Student: One glutamate on a helix of the target both takes a hydrogen bond from our starting nanobody and lies against one of its aromatic rings. The target is a gammaproteobacterial protein containing the putative catalytic core domain of the NTP pyrophosphohydrolase MazG.

Its sequence is: MKFSDLEKSALQLNELYEQLEIKRYGRIWTTGELALGFVGDVGDLAKLIQANAGIRDIDDCKAKLGHELSDCLWSIIVLANKCGIDLEAEFVRNTRELAEYVSGEIGT

The starting nanobody is: EVQLVESGGGLVQPGGSLRLSCAASGYTSSISIMGWYRQAPGKGREFVAAIFRSGATLYADSVKGRFTISRDNSKNTVYLQMNSLRAEDTAVYYCAAYVPYLEKDEYWGQGTQVTVSS

This is the structural model for those sequences.
Amino acid sequence: MKFSDLEKSALQLNELYEQLEIKRYGRIWTTGELALGFVGDVGDLAKLIQANAGIRDIDDCKAKLGHELSDCLWSIIVLANKCGIDLEAEFVRNTRELAEYVSGEIGT
Amino acid sequence: EVQLVESGGGLVQPGGSLRLSCAASGYTSSISIMGWYRQAPGKGREFVAAIFRSGATLYADSVKGRFTISRDNSKNTVYLQMNSLRAEDTAVYYCAAYVPYLEKDEYWGQGTQVTVSS
């Protein structure tokens, strides 16, 4: 499965959410509103990380952690799309550049 | 920028039909959703119909079965076929487009008047 297949799936689901948003609210949510929802999801992820490490006691924690990680990935994919960013290309470029930088720091 | 120009409004008797058109121009390759909203005098603007990049369509309950939205991608044009028109369909109809990447998420036409009179 290629990353582009995951992007396609995420965008298809986003279109269903946009249909629901129009049906319920008469408009799609803005890119800023999606970003605020993502901030909330990151907070929930942090709580689940603490529970998975035994710091918090949350029922069904591993399944919830998997779902929340998936939601976070979905949000990043959709935000990149809404901002006109080729996420795969940027990820490859950025990780290559950081690997070169870090390797240089190790060697000095 | 995106510019939207509506046409096809007019006066029609109850039970009649009209076909609205909305031609998009400018930076149109990024339009993800096109649709129609309407505003009756003294009321807020309400959703009527939308067509998505996938070809999926969505309708307000009040127009389901009577209105059909369609899109000609070669012309960047959407159509609203309005059949079995009623007095309560009387409104200014606005074309809307949702465009990511630009300074605002949505663009609107100037509106076209539809009047259904007995």
């Amino acid at each position: 499965m290629k990353f582009s297949d995951l992007e396609k799936s995420a965008l298809q689901l986003n279109e269903l959410y946009e249909q629901l948003e129009i049906k319920r609210y008469g408009r799609i949510w803005t890119t800023g509103e999606l970003a605020l929802g993502f901030v909330g999801d990151v907070g929930d992820l942090a709580k689940l990380i603490q529970a998975n490490a035994g710091i918090r006691d949350i029922d069904d924690c591993k399944a919830k952690l998997g779902h929340e990680l998936s939601d976070c990935l979905w949000s990043i994919i959709v935000l990149a799309n809404k901002c006109g960013i080729d996420l795969e290309a940027e990820f490859v470029r950025n990780t290559r550049e950081l690997a070169e930088y870090v390797s240089g720091e190790i060697g000095t | 920028e995106v510019q939207l120009v509506e046409s096809g409004g007019g006066l029609v008797q109850p039970g009649g039909s009209l076909r609205l058109s909305c031609a998009a121009s400018g930076y149109t390759s990024s339009i993800s959703i096109m649709g129609w909203y309407r505003q009756a005098p003294g009321k807020g603007r309400e959703f009527v119909a939308a067509i998505f990049r996938s070809g999926a369509t969505l309708y307000a309950d009040s127009v389901k079965g009577r209105f059909t939205i369609s899109r000609d991608n070669s012309k960047n044009t959407v159509y609203l076929q309005m059949n079995s028109l009623r007095a309560e369909d009387t409104a200014v109809y606005y074309c809307a487009a949702y465009v990511p990447y630009l300074e605002k998420d949505e663009y609107w036409g100037q509106g076209t008047q539809v009047t259904v009179s007995s």

How do they fit together?

Tutor: Every structure and binding effect we discuss comes from a prediction model, with no laboratory measurement behind it. Numbering runs sequentially along each chain, without an antibody scheme.

Your glutamate is E15. The binder's CDR2 loop lies along that helix, against target E15, E18, Q19 and I22. Binder I33, Y37 and Y98 meet the following loop around target G26 and I28, while CDR3 also reaches a helix end at target K82, C83 and G84.

Student: The first round is F52H in CDR2, where F52 rests against target E15, E18 and Q19. Does it cost us anything in binding?

Tutor: Yes, predicted binding drops, and the start remains the baseline. The variant has no reliable placement, so its contacts are unknown. Possibly the smaller, more polar histidine covers the carbon portions of those side chains less well.

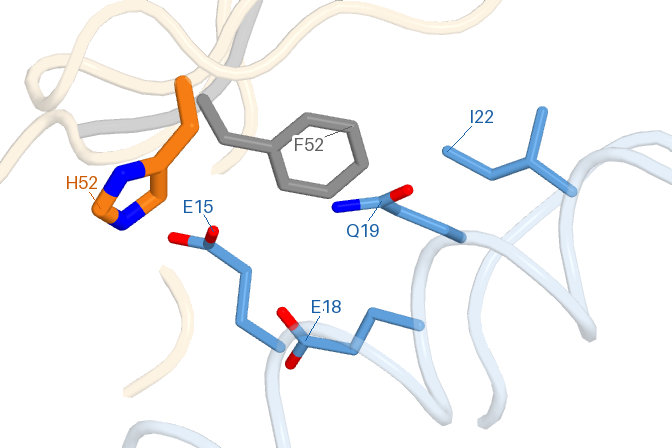
F52H is laid onto the earlier design's pose beside target E15, E18, Q19 and I22, with the old side chain gray, the new one orange and target residues blue. These views use one predicted model apiece and draw its polar contacts as dashes; the text goes by what most predictions agree on, which may be fewer bonds.

Student: In CDR2, A56 grazes target E15 and Q19, and in CDR3, D105 just reaches target T30 and T31. Would A56T+D105E be worth keeping?

Tutor: Yes, modelled binding improves, and this becomes the baseline. T56 hydrogen-bonds to target E15. E105 lies against target T30 and T31, bonding to both the backbone and side chain of T31. The backbone of binder Y59 also gains a bond to target K23. A new hydroxyl and a longer acid seem to close gaps, though the credit cannot be divided.

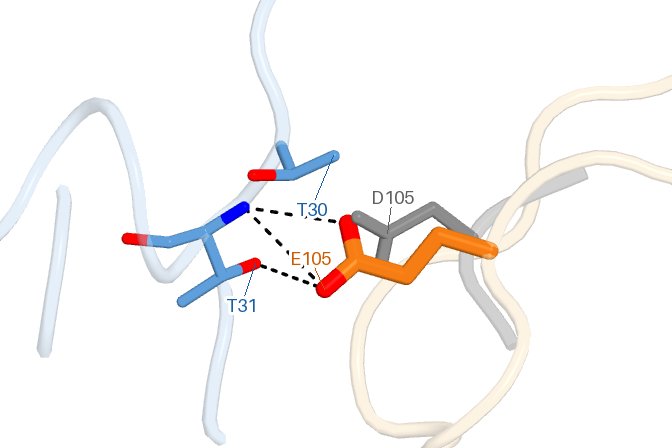
D105E is shown with target T30 and T31.

Student: Y101 in CDR3 covers target K82, C83 and G84, and shares a backbone-to-backbone hydrogen bond with K82. How would you rate Y101G?

Tutor: Beneficial, by the prediction, so it joins the baseline. G101 gives up the ring's packing but keeps the K82 bond, and its backbone adds one to target T31. Glycine's flexibility may let the loop settle more comfortably.

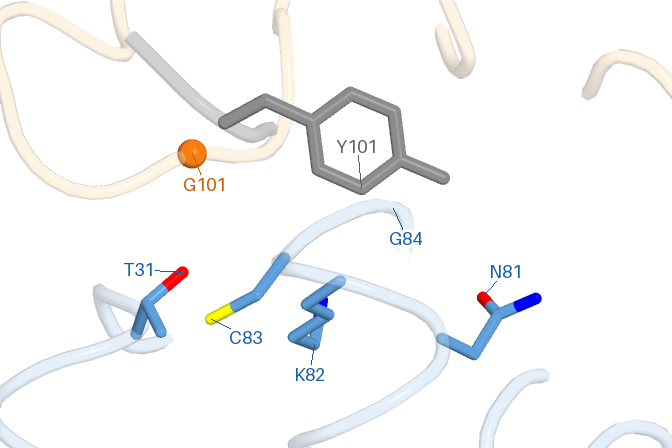
Y101G is shown with target T31 and N81 through G84.

Student: T56 bonds to target E15, and L102 in CDR3 touches target C83. Quick check on T56Y+L102M: gain, loss or wash?

Tutor: A large predicted loss, so neither is kept. Y56 leans on target Q19 without the E15 bond, and M102 finds no lasting contact, although binder F52 picks up target I22. Either lost interaction could be responsible.

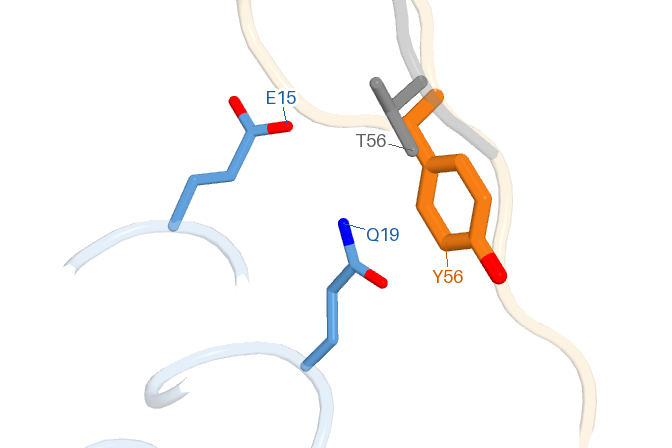
T56Y is shown with target E15 and Q19.

Student: I33 in CDR1 sits against target I28. Might I33F bind more poorly?

Tutor: Yes, poorer binding is expected, and I33 stays. The ring reaches target I22 as well as I28, but binder T56 loses its bond to target E15. The extra bulk may nudge CDR2 out of position, so that a contact gained in one place costs another elsewhere.

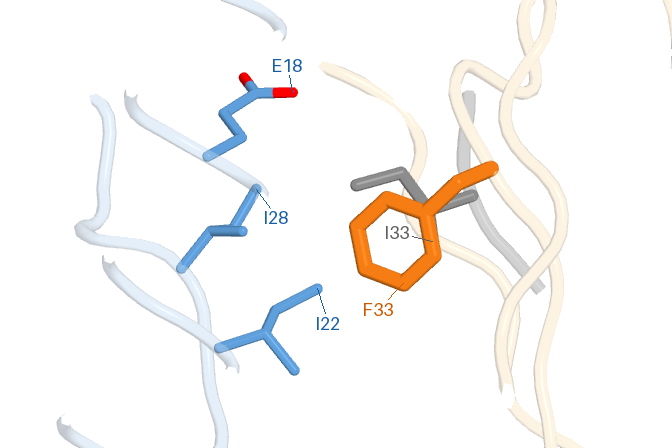
I33F is shown with target E18, I22 and I28.

Student: T57 in CDR2 has no consistent target contact, while P100 in CDR3 rests on target K82. Does T57L+P100N strengthen binding?

Tutor: Yes, computed binding strengthens, and both enter the baseline. L57 still makes no regular contact, N100 still rests on K82, and binder G101 loses its bond to target T31. These contacts don't explain the gain.

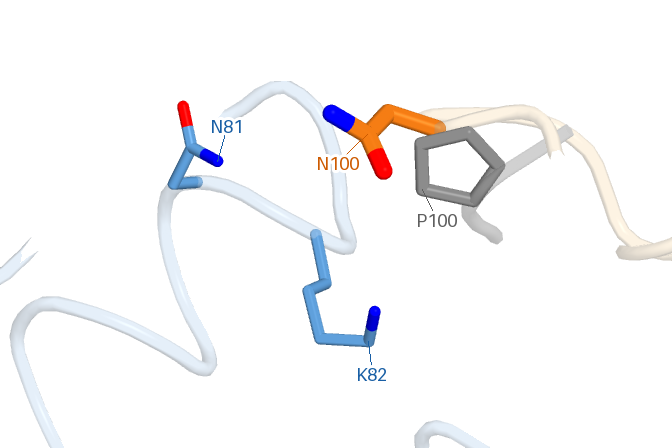
P100N is shown with target N81 and K82.

Student: G101 now has just its backbone bond to target K82. Does G101P cost us anything?

Tutor: Yes, it costs predicted binding, so glycine stays. Proline touches target C83 and G84, but the K82 bond disappears. Proline has no backbone NH and restricts the loop's shape, either of which could break that bond.

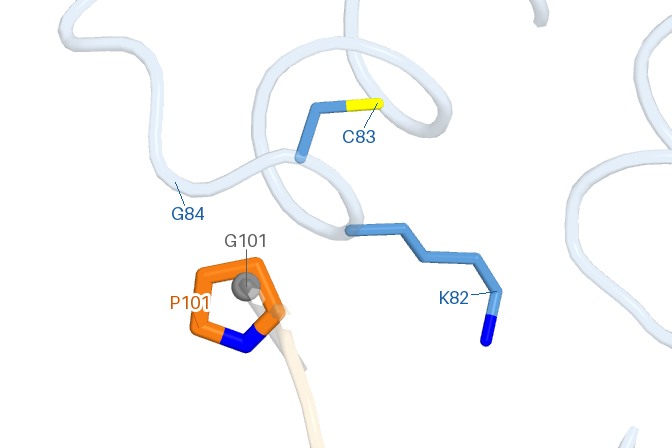
G101P is shown with target K82, C83 and G84.

Student: G101W+E105V changes that same glycine along with the glutamate holding target T30 and T31. Would it be worth adopting?

Tutor: No, modelled binding declines sharply. W101 keeps the K82 bond, adds one to the backbone of target N81 and covers C83 and G84. V105 touches only T30, since its side chain cannot hydrogen-bond. Losing the T31 bonds is a plausible cause, though tryptophan's bulk may contribute.

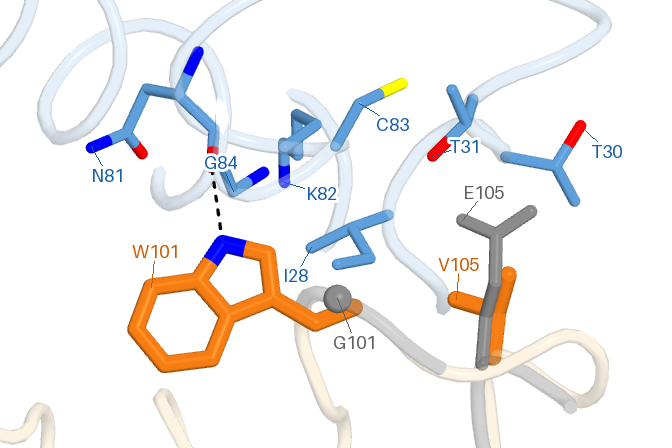
G101W+E105V is shown with target I28, T30, T31 and N81 through G84.

Student: How do you rate N100W+E105Y, replacing the asparagine against target K82 and the glutamate bonded to target T31?

Tutor: Very harmful, according to the prediction, and the baseline stands. W100 still lies on K82, gaining no partner for its size, and Y105 retains only target T30. The missing T31 bonds are again suspect, but two large rings arrive together.

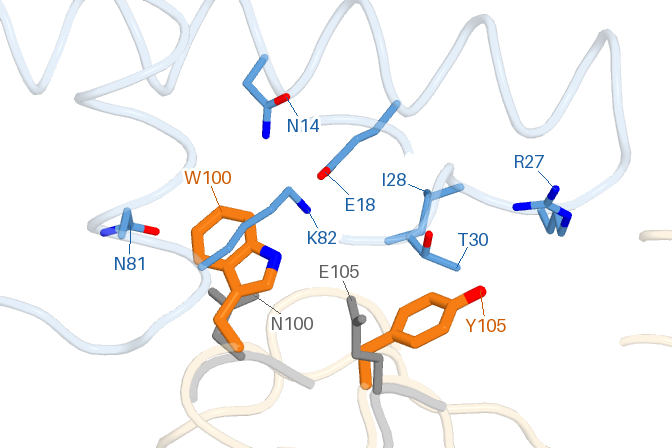
N100W+E105Y is shown with target residues including I28, T30, N81 and K82.

Student: I33 contacts target I28, and Y98 in CDR3 spans target R27 and I28. Is I33L+Y98H a gain, a loss or a wash?

Tutor: A heavy computed loss, so both are dropped. Both new residues touch I28, but H98 misses R27, and binder E105 no longer rests on target T30. This target loop may need the reach of tyrosine, the branching of isoleucine, or both.

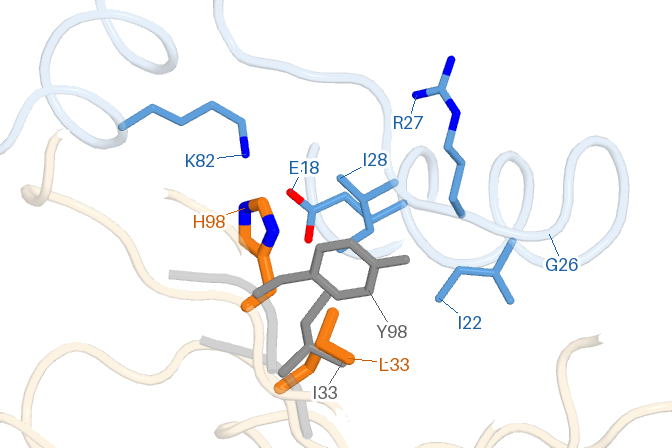
I33L+Y98H is shown with target residues including G26, R27 and I28.

Student: S54 and T56 in CDR2 both hydrogen-bond to target E15. Should we expect S54N+T56N to bind more poorly?

Tutor: Yes, weaker binding is expected, so the hydroxyls stay. Both asparagines still bond to E15, and binder L102 gains contact with target C83. However, binder F52 loses target E18, and Y59 loses its bond to target K23. Fitting the longer amides around E15 may shift CDR2 along the helix.

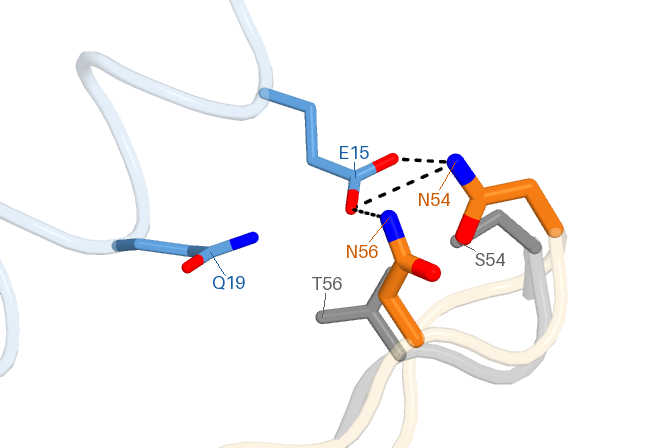
S54N+T56N is shown with target E15 and Q19.

Student: F52Y+Y98F adds a hydroxyl to the ring on target E15, E18 and Q19, and removes one from the ring on target R27 and I28. Does that strengthen binding?

Tutor: No, predicted binding gets much weaker, and the baseline holds. Y52 keeps its packing and adds hydrogen bonds to the backbone of E15 and Q19, while F98 loses R27. That loss may matter, or burying a hydroxyl against an already hydrogen-bonded helix may cost more than it returns.

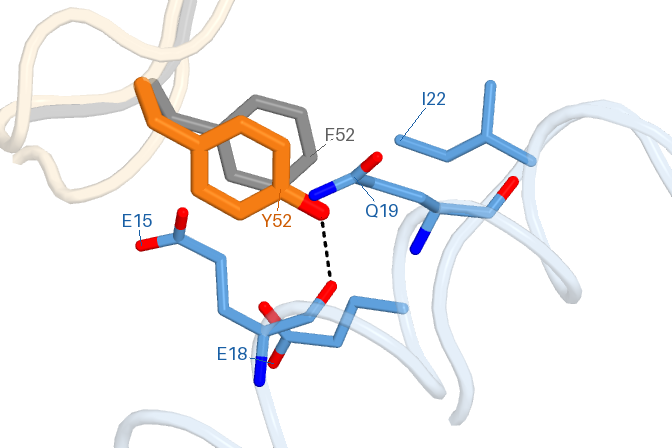
F52Y is shown with target E15, E18, Q19 and I22.

Student: L58 in CDR2 nestles against target Q19, I22 and K23, and Y98 still covers target R27 and I28. Is there a price for L58D+Y98L?

Tutor: Yes, a steep one in the model, so neither is adopted. No trustworthy arrangement emerges from which to read contacts. Aspartate would put a charge beside the oily I22, and leucine would remove the ring at 98; either could unsettle the interface.

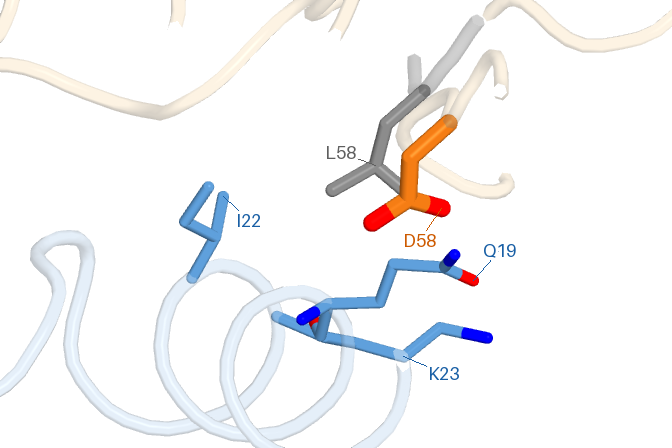
L58D is shown with target Q19, I22 and K23.

Student: T56S+E105N alters one residue bonded to target E15 and another that holds target T30 and T31. Would we want to keep it?

Tutor: No, computed binding declines. S56 preserves the E15 bond. N105 bonds to the T31 side chain but loses the backbone bond and the packing on both threonines. A shorter, neutral amide probably fills this spot less well, though the methyl lost at 56 may count too.

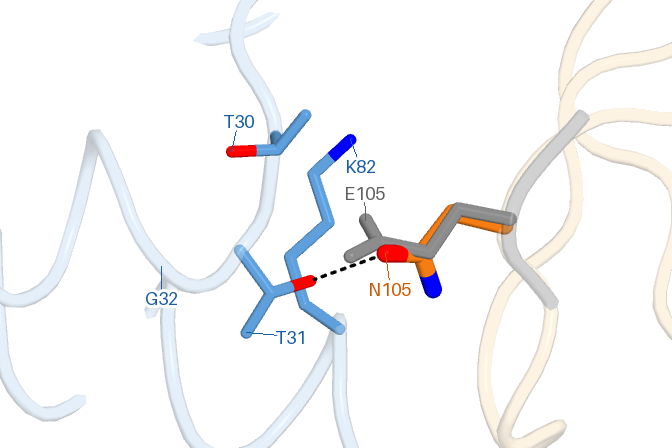
E105N is shown with target T30, T31, G32 and K82.

Student: With L58 on target Q19, I22 and K23, and N100 on target K82, what rating does L58T+N100Q get?

Tutor: Strongly harmful to predicted binding, so it is set aside. Q100 keeps K82 and adds packing and hydrogen bonds with target N81, and binder L102 touches target C83. But T58 only skims Q19, and target K23 loses both its bond to binder Y59 and its salt bridge with framework D61. The damage along the helix apparently outweighs the additions.

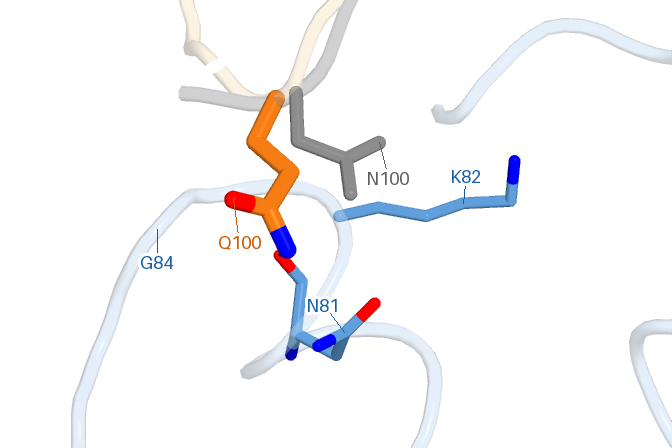
N100Q is shown with target N81, K82 and G84.

Student: Y59 in CDR2 bonds through its backbone to target K23, and E105 grips target T30 and T31. Y59W+E105Q: gain, loss or wash?

Tutor: A predicted loss, leaving the baseline unchanged. W59 keeps its bond. Q105 bonds to the T31 side chain and the backbone of target K82, but gives up the T31 backbone and its packing. Binder N100 gains a bond to target N81 and L102 touches target C83, while Y98 loses target R27. Glutamine matches glutamate in length, so charge may matter here, although W59 could share the blame.

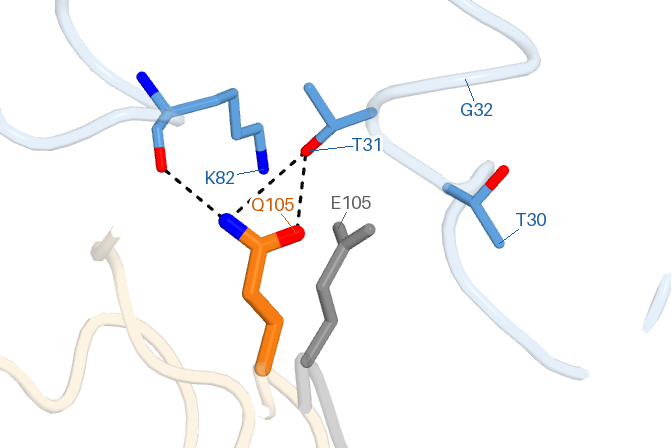
E105Q is shown with target T30, T31, G32 and K82.

Student: Y59F by itself removes the hydroxyl from that residue bonded to target K23. Might it bind more poorly?

Tutor: No, binding is expected to be similar, and the baseline keeps Y59. F59 makes the same bond, presumably because a backbone interaction has no need of the ring's hydroxyl.

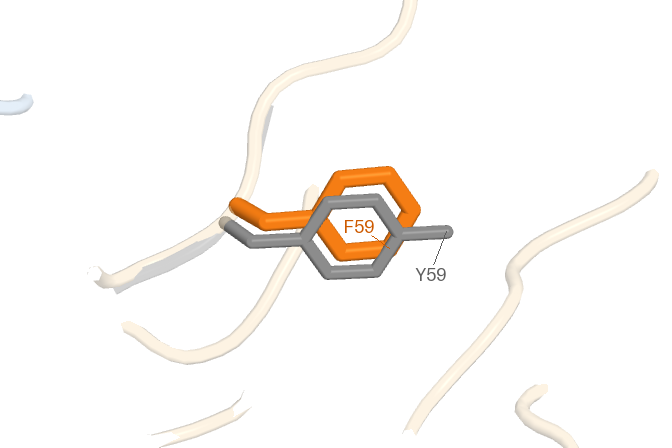
Y59F is shown with no target residue near enough to draw.

Student: G101 pairs with the backbone of target K82, and E105 with target T30 and T31. Does G101L+E105Y make binding stronger?

Tutor: No, it is far weaker in the model, and neither is carried forward. L101 keeps the backbone bond and adds contact with target C83 and G84, while Y105 touches only T30. As before, extra packing at 101 seems unable to make up for losing T31.

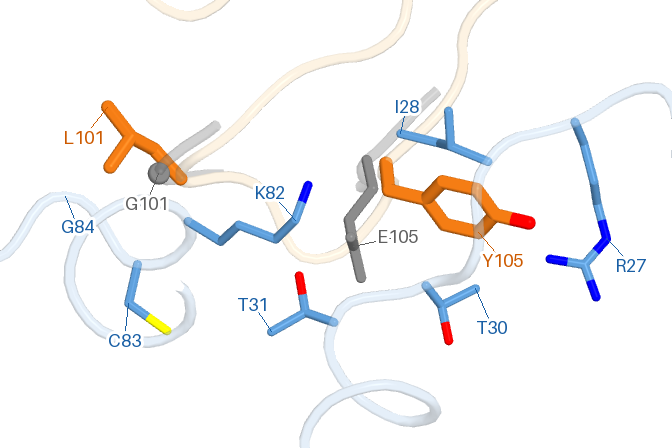
G101L+E105Y is shown with target residues including T30, T31, K82, C83 and G84.

Student: I33 meets target I28, and F52 lies across target E15, E18 and Q19. Do we lose anything with I33L+F52K?

Tutor: Yes, a great deal of predicted binding, so the baseline stays. The variant cannot be placed with confidence. Lysine might look suited to two glutamates, but this spot may favor a flat, nonpolar ring over an opposite charge. The effect of I33L is not separated out.

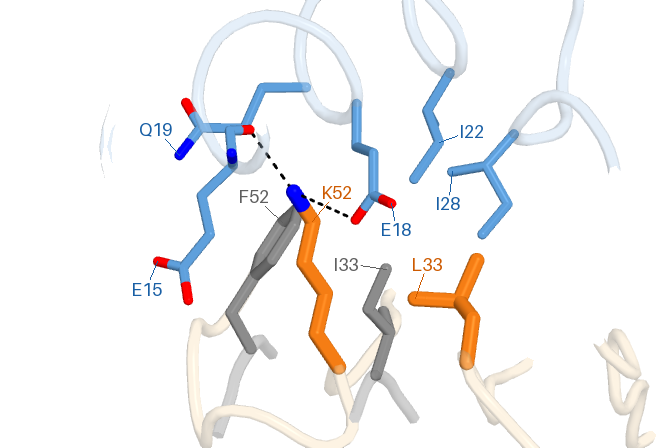
I33L+F52K is shown with target E15, E18, Q19, I22 and I28.

Student: Which design comes out best overall?

Tutor: The one carrying A56T+T57L+P100N+Y101G+D105E. It is predicted to bind far better than the start, with moderate confidence in the modelled interface.

Its sequence is: EVQLVESGGGLVQPGGSLRLSCAASGYTSSISIMGWYRQAPGKGREFVAAIFRSGTLLYADSVKGRFTISRDNSKNTVYLQMNSLRAEDTAVYYCAAYVNGLEKEEYWGQGTQVTVSS

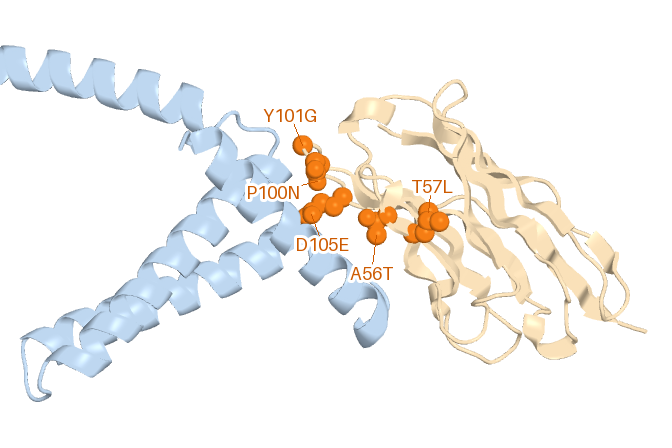
The whole final complex is shown with the target pale blue, the binder pale orange and the side chains that differ from the start as orange spheres.

Student: So what does this target want from a binder?

Tutor: Along the helix, the predictions favor small hydroxyl side chains at binder 54 and 56 for target E15, phenylalanine at 52, and leucine at 58 against target Q19, I22 and K23. Binder F47 also covers I22, while D61 and the backbone of 59 hold K23; the hydroxyl at 59 appears dispensable. At the target's G26 to I28 loop, Y37 supplies a hydrogen bond, and I33 and Y98 are favored for packing.

In the rest of CDR3, they favor glutamate at 105, bonding to both backbone and side chain of target T31, and glycine at 101, paired with the backbone of target K82. N100 and L57 are supported only as a pair.

They disfavor histidine at 52, phenylalanine at 33 and proline at 101. Every variant replacing L58, Y98 or E105 also fares worse, though always with a second mutation present. Added contacts alone are a poor guide here, since several variants gain them and still lose predicted binding.